The target is the Asp23/Gls24 family envelope stress response protein from Nitrolancea hollandica.

Target sequence: MMDQEKTAVSDIAVARAAAAAVTALPGVADLSPGKAAEIATYGPGETVRGVAVHRVDDAYVVDVHIIARYTPATNLQALANRVRRAVTGAVEQLGAGRIQRIDVTIDDLRGEEG

Starting binder sequence: SKYELIESKGFGALSSTTYDIEPDENGKIVEVRDEDGDSIKLSLDVEKKDKIITLKSSEGYELIFEKID

Every structure and binding effect here is a computed prediction, and none has been measured.

Problem: The starting binder is our reference, the design to beat. Does the swap L44E improve its predicted binding?

Solution: No, predicted binding declines. The binder's loop residue Leu44 rests against target Asp108 and Leu109, whereas glutamate finds no lasting partner. The binder repositions, gaining a salt bridge to target Arg84 but losing backbone hydrogen bonds, including one to Val104. A negative charge probably suits the neighbourhood of Asp108 poorly.

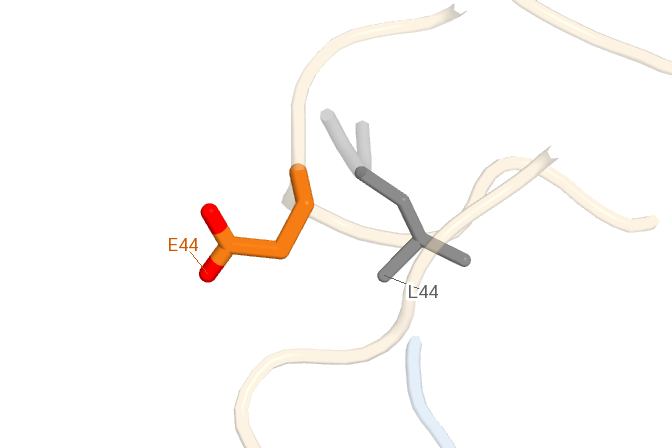
L44E is shown with the old binder overlaid on the new pose, the old side chain gray and the new orange, with no target residue (blue in these close-ups) near enough to draw. The close-ups each come from a single predicted structure, whose polar contacts are dashed; the description keeps to bonds found in a majority of the models.

Problem: In which direction does A13S/S15D/I40Y/S57F shift predicted affinity?

Solution: Sharply downward. In the reference's loops, Ala13 grazes the target and Ser15 hydrogen-bonds to target Gln77. On the binder's strands, Ile40 meets target Leu76, Gln77 and Ala80, and Ser57 meets target Leu109. The variant cannot be placed reliably. Two new aromatic rings may crowd the interface, but no swap can be singled out.

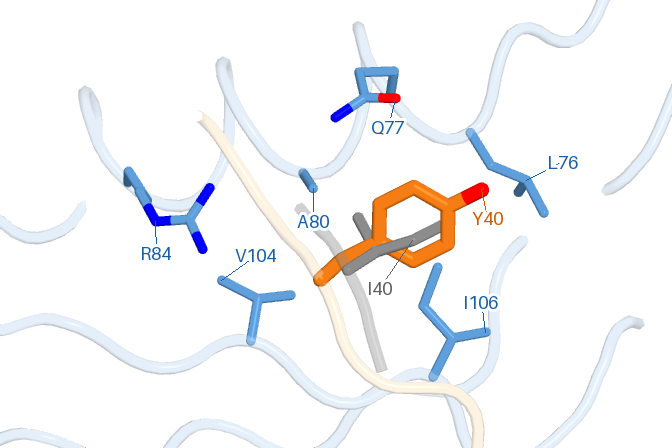
I40Y is shown with target Leu76, Gln77, Ala80, Arg84, Val104 and Ile106.

Problem: Assume S16T is introduced. Is binding predicted to drop?

Solution: No, it is predicted to stay level. Neither serine nor threonine at this binder loop position keeps contact with the target. The binder settles differently, trading some contacts for others with no net benefit.

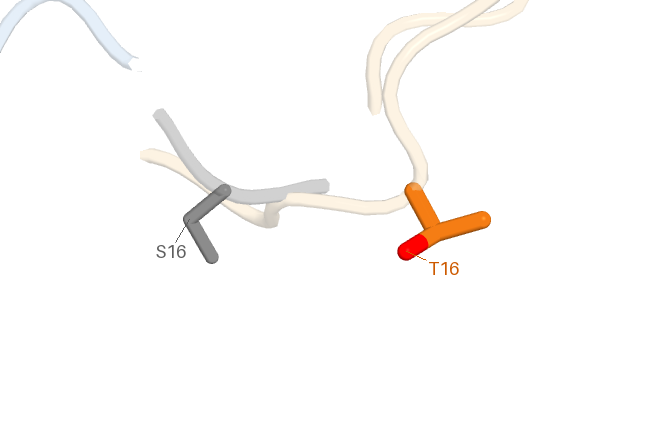
S16T is shown with the old binder overlaid on the new pose and no target residue in range.

Problem: Is F11L predicted to bind better than the reference, worse, or the same?

Solution: About the same. The binder's loop residue Phe11 lies against target Tyr70 and Pro72, while the smaller leucine only brushes Tyr70. The ring's contacts therefore seem dispensable here.

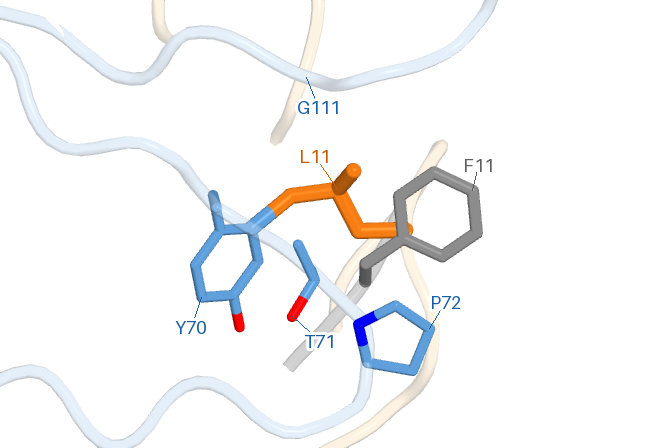
F11L is shown with target Tyr70, Thr71, Pro72 and Gly111.

Problem: Does D34Y/D38H/I40M/S57F weaken or strengthen the modelled grip?

Solution: It greatly weakens the modelled grip. All four are binder strand positions. In the reference, Asp34 skims target Gln77, Asp38 hydrogen-bonds to target Asn81, and Ile40 and Ser57 make the contacts described in round 2. Again no dependable pose emerges. Both rounds include S57F and replace Ile40, which casts suspicion on those positions without isolating either.

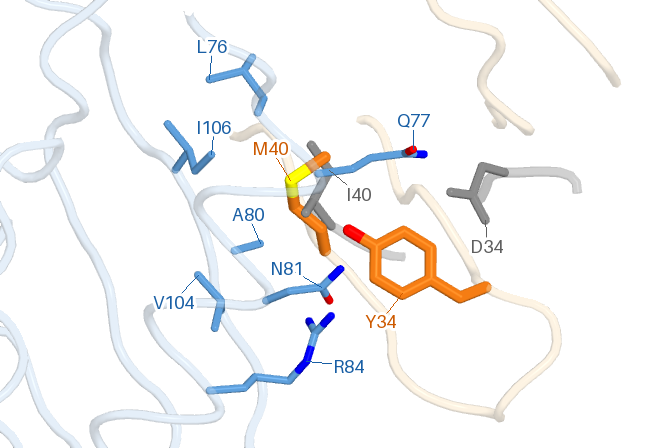
I40M and D34Y are shown with target Leu76, Gln77, Ala80, Asn81, Arg84, Val104 and Ile106.

Problem: Suppose you could order the A13E variant. Should you expect better or worse binding?

Solution: Neither, predicted binding is about the same. The binder's loop residue Ala13 lightly touches target Tyr70, Thr74 and Asn75. Glutamate holds on to none of them, and binder Gly12 loses its backbone hydrogen bond to target Tyr70. These contacts appear to contribute little.

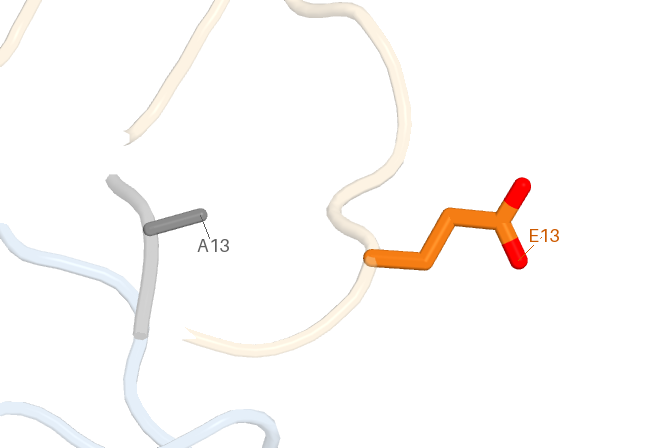
A13E is shown with the old binder overlaid on the new pose and no target residue nearby.

Problem: Compared with the reference, does S15L improve predicted binding?

Solution: No, predicted binding is on a par. Leucine cannot make binder Ser15's side-chain hydrogen bond to target Gln77, but it leans on Asn75 and Gln77 instead. Binder Ala13 also gains a backbone hydrogen bond with target Leu76. The gains plausibly offset the loss.

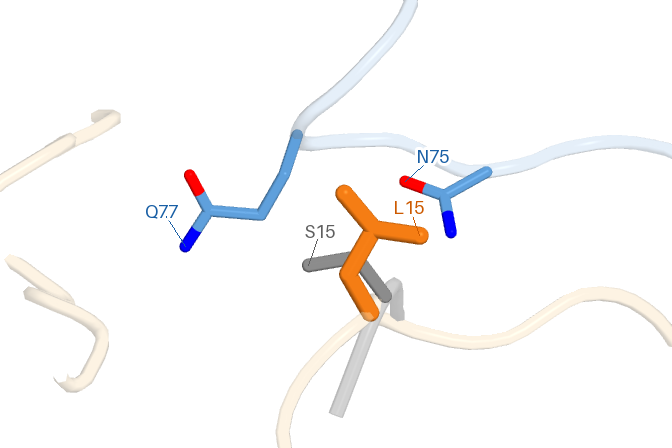
S15L is shown with target Asn75 and Gln77.

Problem: Which way does S57Y move predicted affinity?

Solution: Downward, affinity likely drops. Binder Ser57 touches target Leu109, and tyrosine reaches Asp108 as well. However, binder Leu44 loses target Leu109, and binder Tyr61 loses target Gly111. The ring seems to displace its neighbours, which also fits the two variants containing S57F.

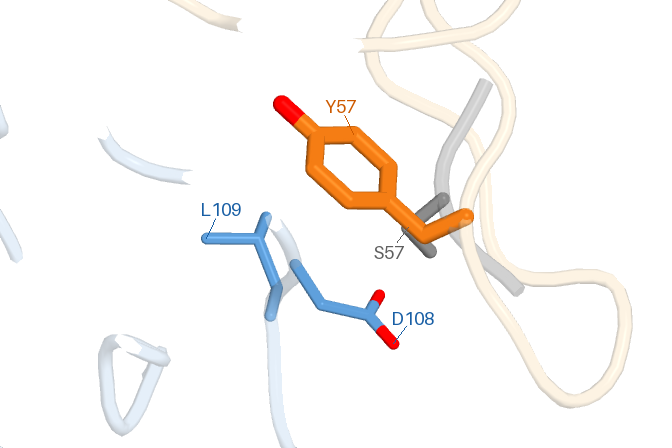
S57Y is shown with target Asp108 and Leu109.

Problem: With I40V in place, is binding predicted to drop?

Solution: No, it is predicted to rise, and this variant becomes the reference. Valine keeps binder Ile40's contacts with Leu76, Gln77 and Ala80 on the target's helix and adds Ile106 on the target's strand. Binder Asp38 also nestles against target Asn81. One carbon smaller, but still hydrophobic and well suited to a strand, valine may let the surfaces fit more closely.

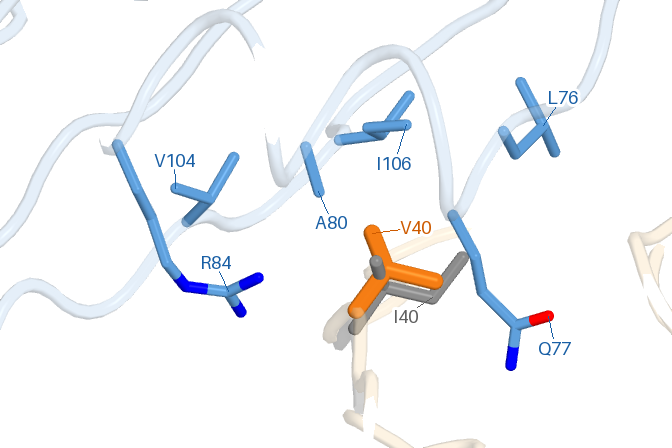
I40V is shown with target Leu76, Gln77, Ala80, Arg84, Val104 and Ile106.

Problem: Is S58P better, worse or the same for predicted binding?

Solution: Worse in the prediction. The binder's loop residue Ser58 hydrogen-bonds to target Asp108 through both backbone and side chain. Proline has neither an amide hydrogen nor a hydroxyl, and merely rests there. Binder Glu59 also loses its bond to target Gly111, and binder Tyr61 loses target Tyr70. The serine's bonds probably anchor this loop.

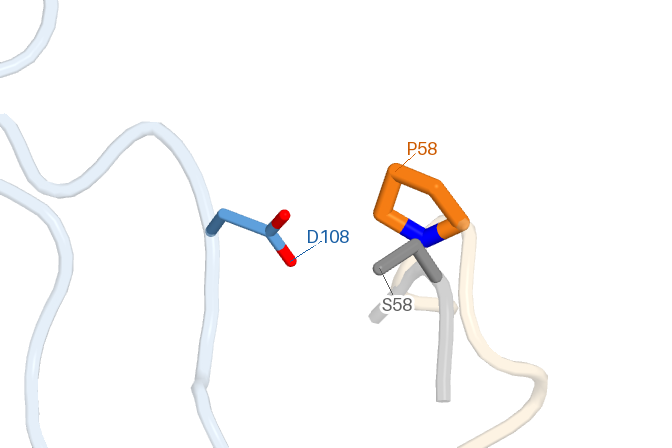
S58P is shown with target Asp108.

Problem: Does Y19N/D38E/E59R/Y61W loosen or tighten the predicted hold on the target?

Solution: It loosens the predicted hold. On the binder's strands, Asn19 trades tyrosine's packing for a hydrogen bond to target Gln77, Glu38 loses the hydrogen bond to target Asn81, and Trp61 keeps tyrosine's partners. In the binder's loop, Glu59 lies along target Arg110 and bonds to Gly111's backbone. Its arginine replacement pairs with target Glu113 but brings positive charge near Arg110. Repulsion is a plausible cause, though untested alone.

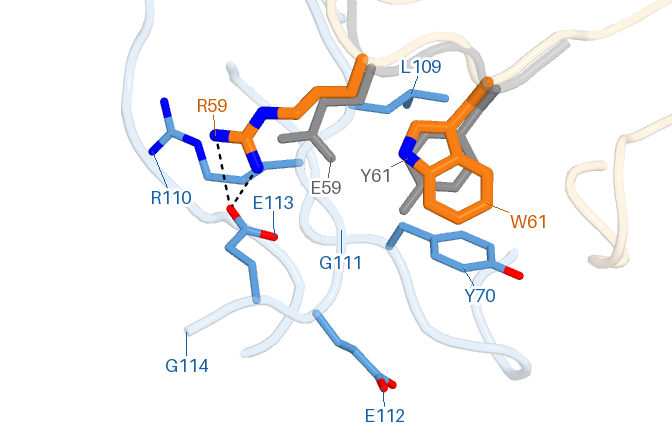
Y61W and E59R are shown with target Tyr70, Leu109, Arg110, Gly111, Glu112, Glu113 and Gly114.

Problem: If you order the P23I variant, should you expect better or worse binding?

Solution: Better, predicted binding improves, and P23I joins I40V in the reference. Neither residue stays in touch with the target, so the contacts do not explain the gain. Position 23 lies in a binder strand, where isoleucine generally fits better than proline, so the benefit may come through the fold.

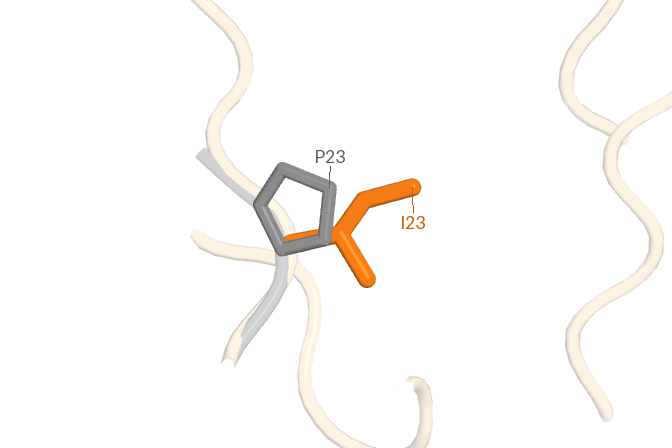
P23I is shown with no target residue close enough to draw.

Problem: Does L63F improve on the reference's predicted binding?

Solution: No, predicted binding is comparable. The binder's strand residue Leu63 just reaches target Tyr70 and Leu76, while phenylalanine fits against both and Leu109. Meanwhile, binder Leu44 loses target Leu109, and binder Gly12 and Val32 lose backbone hydrogen bonds. These losses may cancel the added hydrophobic contact.

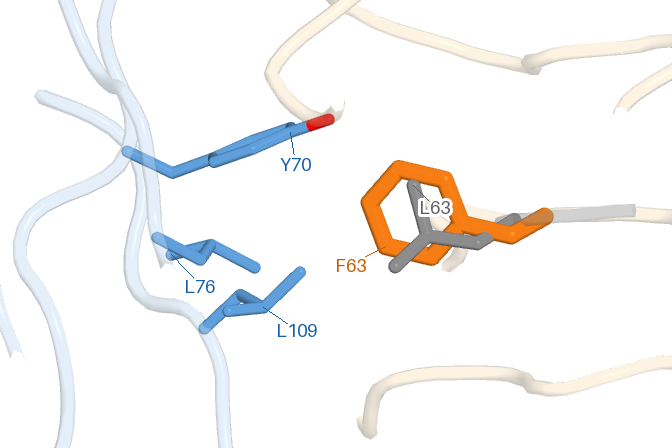
L63F is shown with target Tyr70, Leu76 and Leu109.

Problem: In which direction does Y19F shift predicted affinity?

Solution: Neither, affinity is likely unchanged. With or without its hydroxyl, this binder ring only grazes target Gln77. Contacts elsewhere reshuffle, with binder Leu14 moving from target Leu76 to Gln77, but the hydroxyl seems unnecessary.

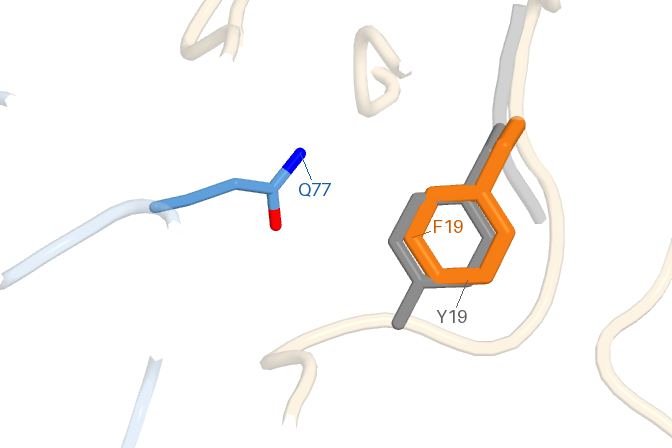
Y19F is shown with target Gln77.

Problem: Assume S8T/G12S/Y19F/L63F is introduced. Is binding predicted to fall?

Solution: No, it is predicted to rise, and all four swaps enter the reference. Binder Phe63 again meets target Tyr70, Leu76 and Leu109. The binder's strand residues 8 and 19 remain marginal contacts, and its loop residue Ser12 gives up glycine's bond to target Tyr70 and skims Thr74. Nearby, binder Ala13 gains contact with target Thr74, and binder Ser15 gains a backbone bond to target Gln77. Since Y19F and L63F were each neutral alone, the gain may reflect the other swaps or the combination, perhaps through a better-seated loop.

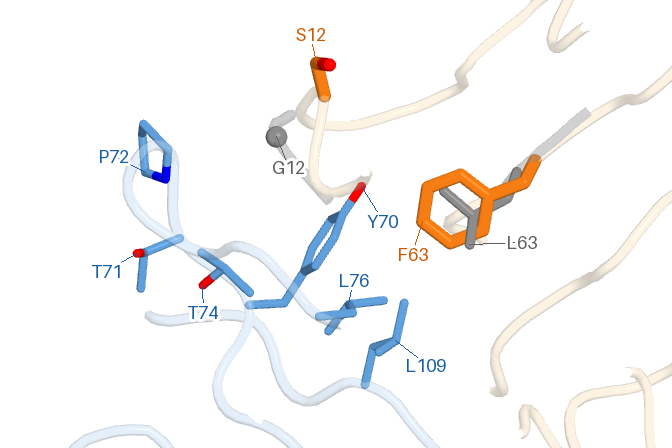
L63F and G12S are shown with target Tyr70, Thr71, Pro72, Thr74, Leu76 and Leu109.

Problem: Is D38L predicted to be better than the reference, worse, or the same?

Solution: About the same. Binder Asp38 hydrogen-bonds to target Asn81. Leucine instead lies against Asn81 and Gln77, with a backbone bond to Gln77. This spot on the target's helix apparently accepts either chemistry.

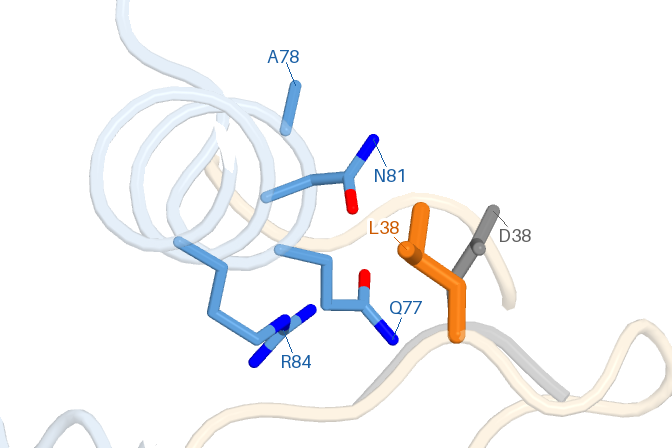
D38L is shown with target Gln77, Ala78, Asn81 and Arg84.

Problem: Does A13N/S15G/V40I/Y61P weaken or strengthen the modelled grip?

Solution: It greatly weakens the modelled grip. Binder Asn13 loses alanine's close fit and backbone bond to target Leu76, and binder Gly15 loses serine's bonds to target Asn75 and Gln77. Binder Ile40 retains only target Gln77, while binder Pro61 loses target Gly111 and may distort its own strand. Undoing I40V probably contributes, but the blame cannot be apportioned.

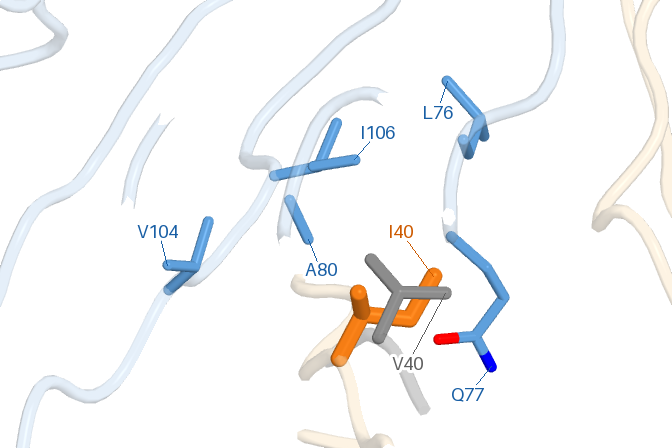
V40I is shown with target Leu76, Gln77, Ala80, Val104 and Ile106.

Problem: Considering an order for D38E, would you expect better or worse binding?

Solution: Neither, predicted binding is about the same. The longer acid gives up binder Asp38's hydrogen bond to target Asn81 and rests against Gln77. As with leucine, that bond appears replaceable.

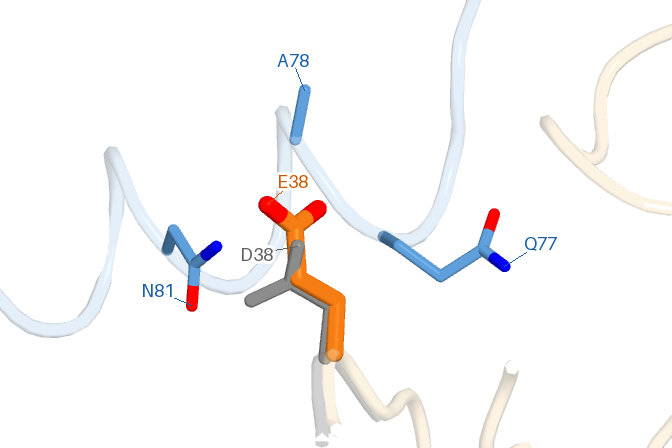
D38E is shown with target Gln77, Ala78 and Asn81.

Problem: Compared with the reference, does S15A/D38S/L44R/Y61K improve predicted binding?

Solution: No, predicted binding declines steeply. The binder adopts a different pose, with Ala15 leaving target Asn75 and Gln77 for Tyr70 and Pro72, and Ser38 losing target Asn81. Binder Arg44 adds a salt bridge to target Asp108, but binder Lys61 keeps none of tyrosine's contacts with target Tyr70, Leu109 and Gly111. Losing that ring may matter, although no single swap tests this.

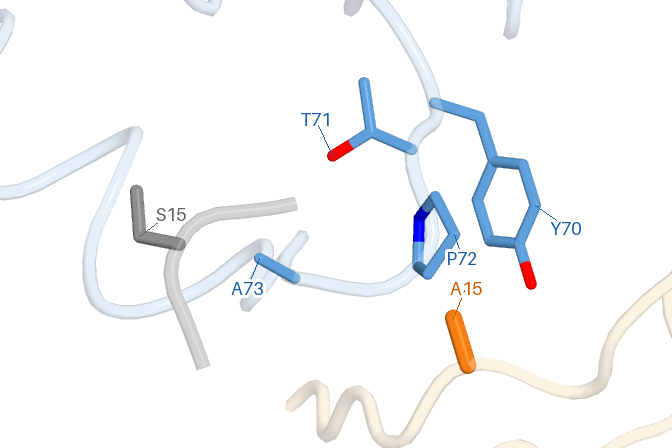
S15A is shown with the old binder overlaid on the new pose, beside target Tyr70, Thr71, Pro72 and Ala73.

The best design is the reference from round 15, carrying S8T/G12S/Y19F/P23I/I40V/L63F. It is predicted to bind far better than the start, with a confidently modelled interface.

Final binder sequence: SKYELIETKGFSALSSTTFDIEIDENGKIVEVRDEDGDSVKLSLDVEKKDKIITLKSSEGYEFIFEKID

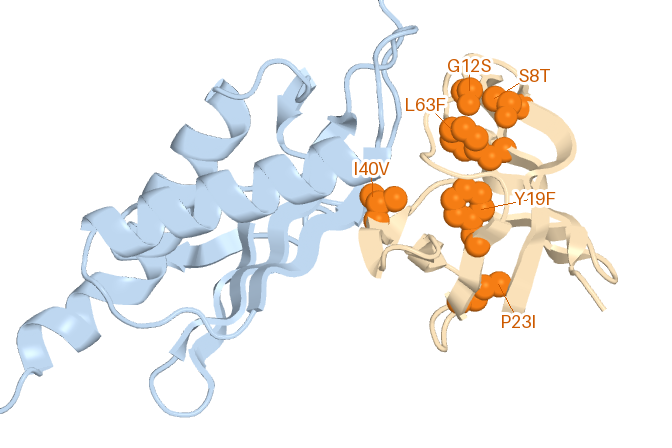
The final complex is shown with the target pale blue, the binder pale orange and the side chains that differ from the start as orange spheres.

The predictions favor a binder that lines up along the target's strand, with Lys41 and Ser43 making backbone hydrogen bonds to target Ile106, and Lys41 forming a salt bridge with target Asp103. Beside this pairing, they favor a compact hydrophobic residue at binder position 40, where valine outdoes isoleucine between target Leu76, Ala80 and Ile106.

Around target Tyr70 and Leu109, the favored design places aromatic rings at binder positions 61 and 63, although Phe63 brings no gain alone. Near target Asp108 to Gly111, it keeps a hydrophobic Leu44, a small Ser57, a hydrogen-bonding Ser58 and an acidic Glu59. The binder's loop from 11 to 15 follows the target between Tyr70 and Gln77, and away from the interface isoleucine is preferred to proline at binder position 23.

Binder position 38 tolerates varied side chains, as did 11, 13 and 15 in the starting design. The predictions argue against an acid at binder position 44, a bulky ring at 57 and proline at 58. Less certainly, because these swaps came only in groups, they also discourage large residues at 40, arginine at 59 and loss of the ring at 61.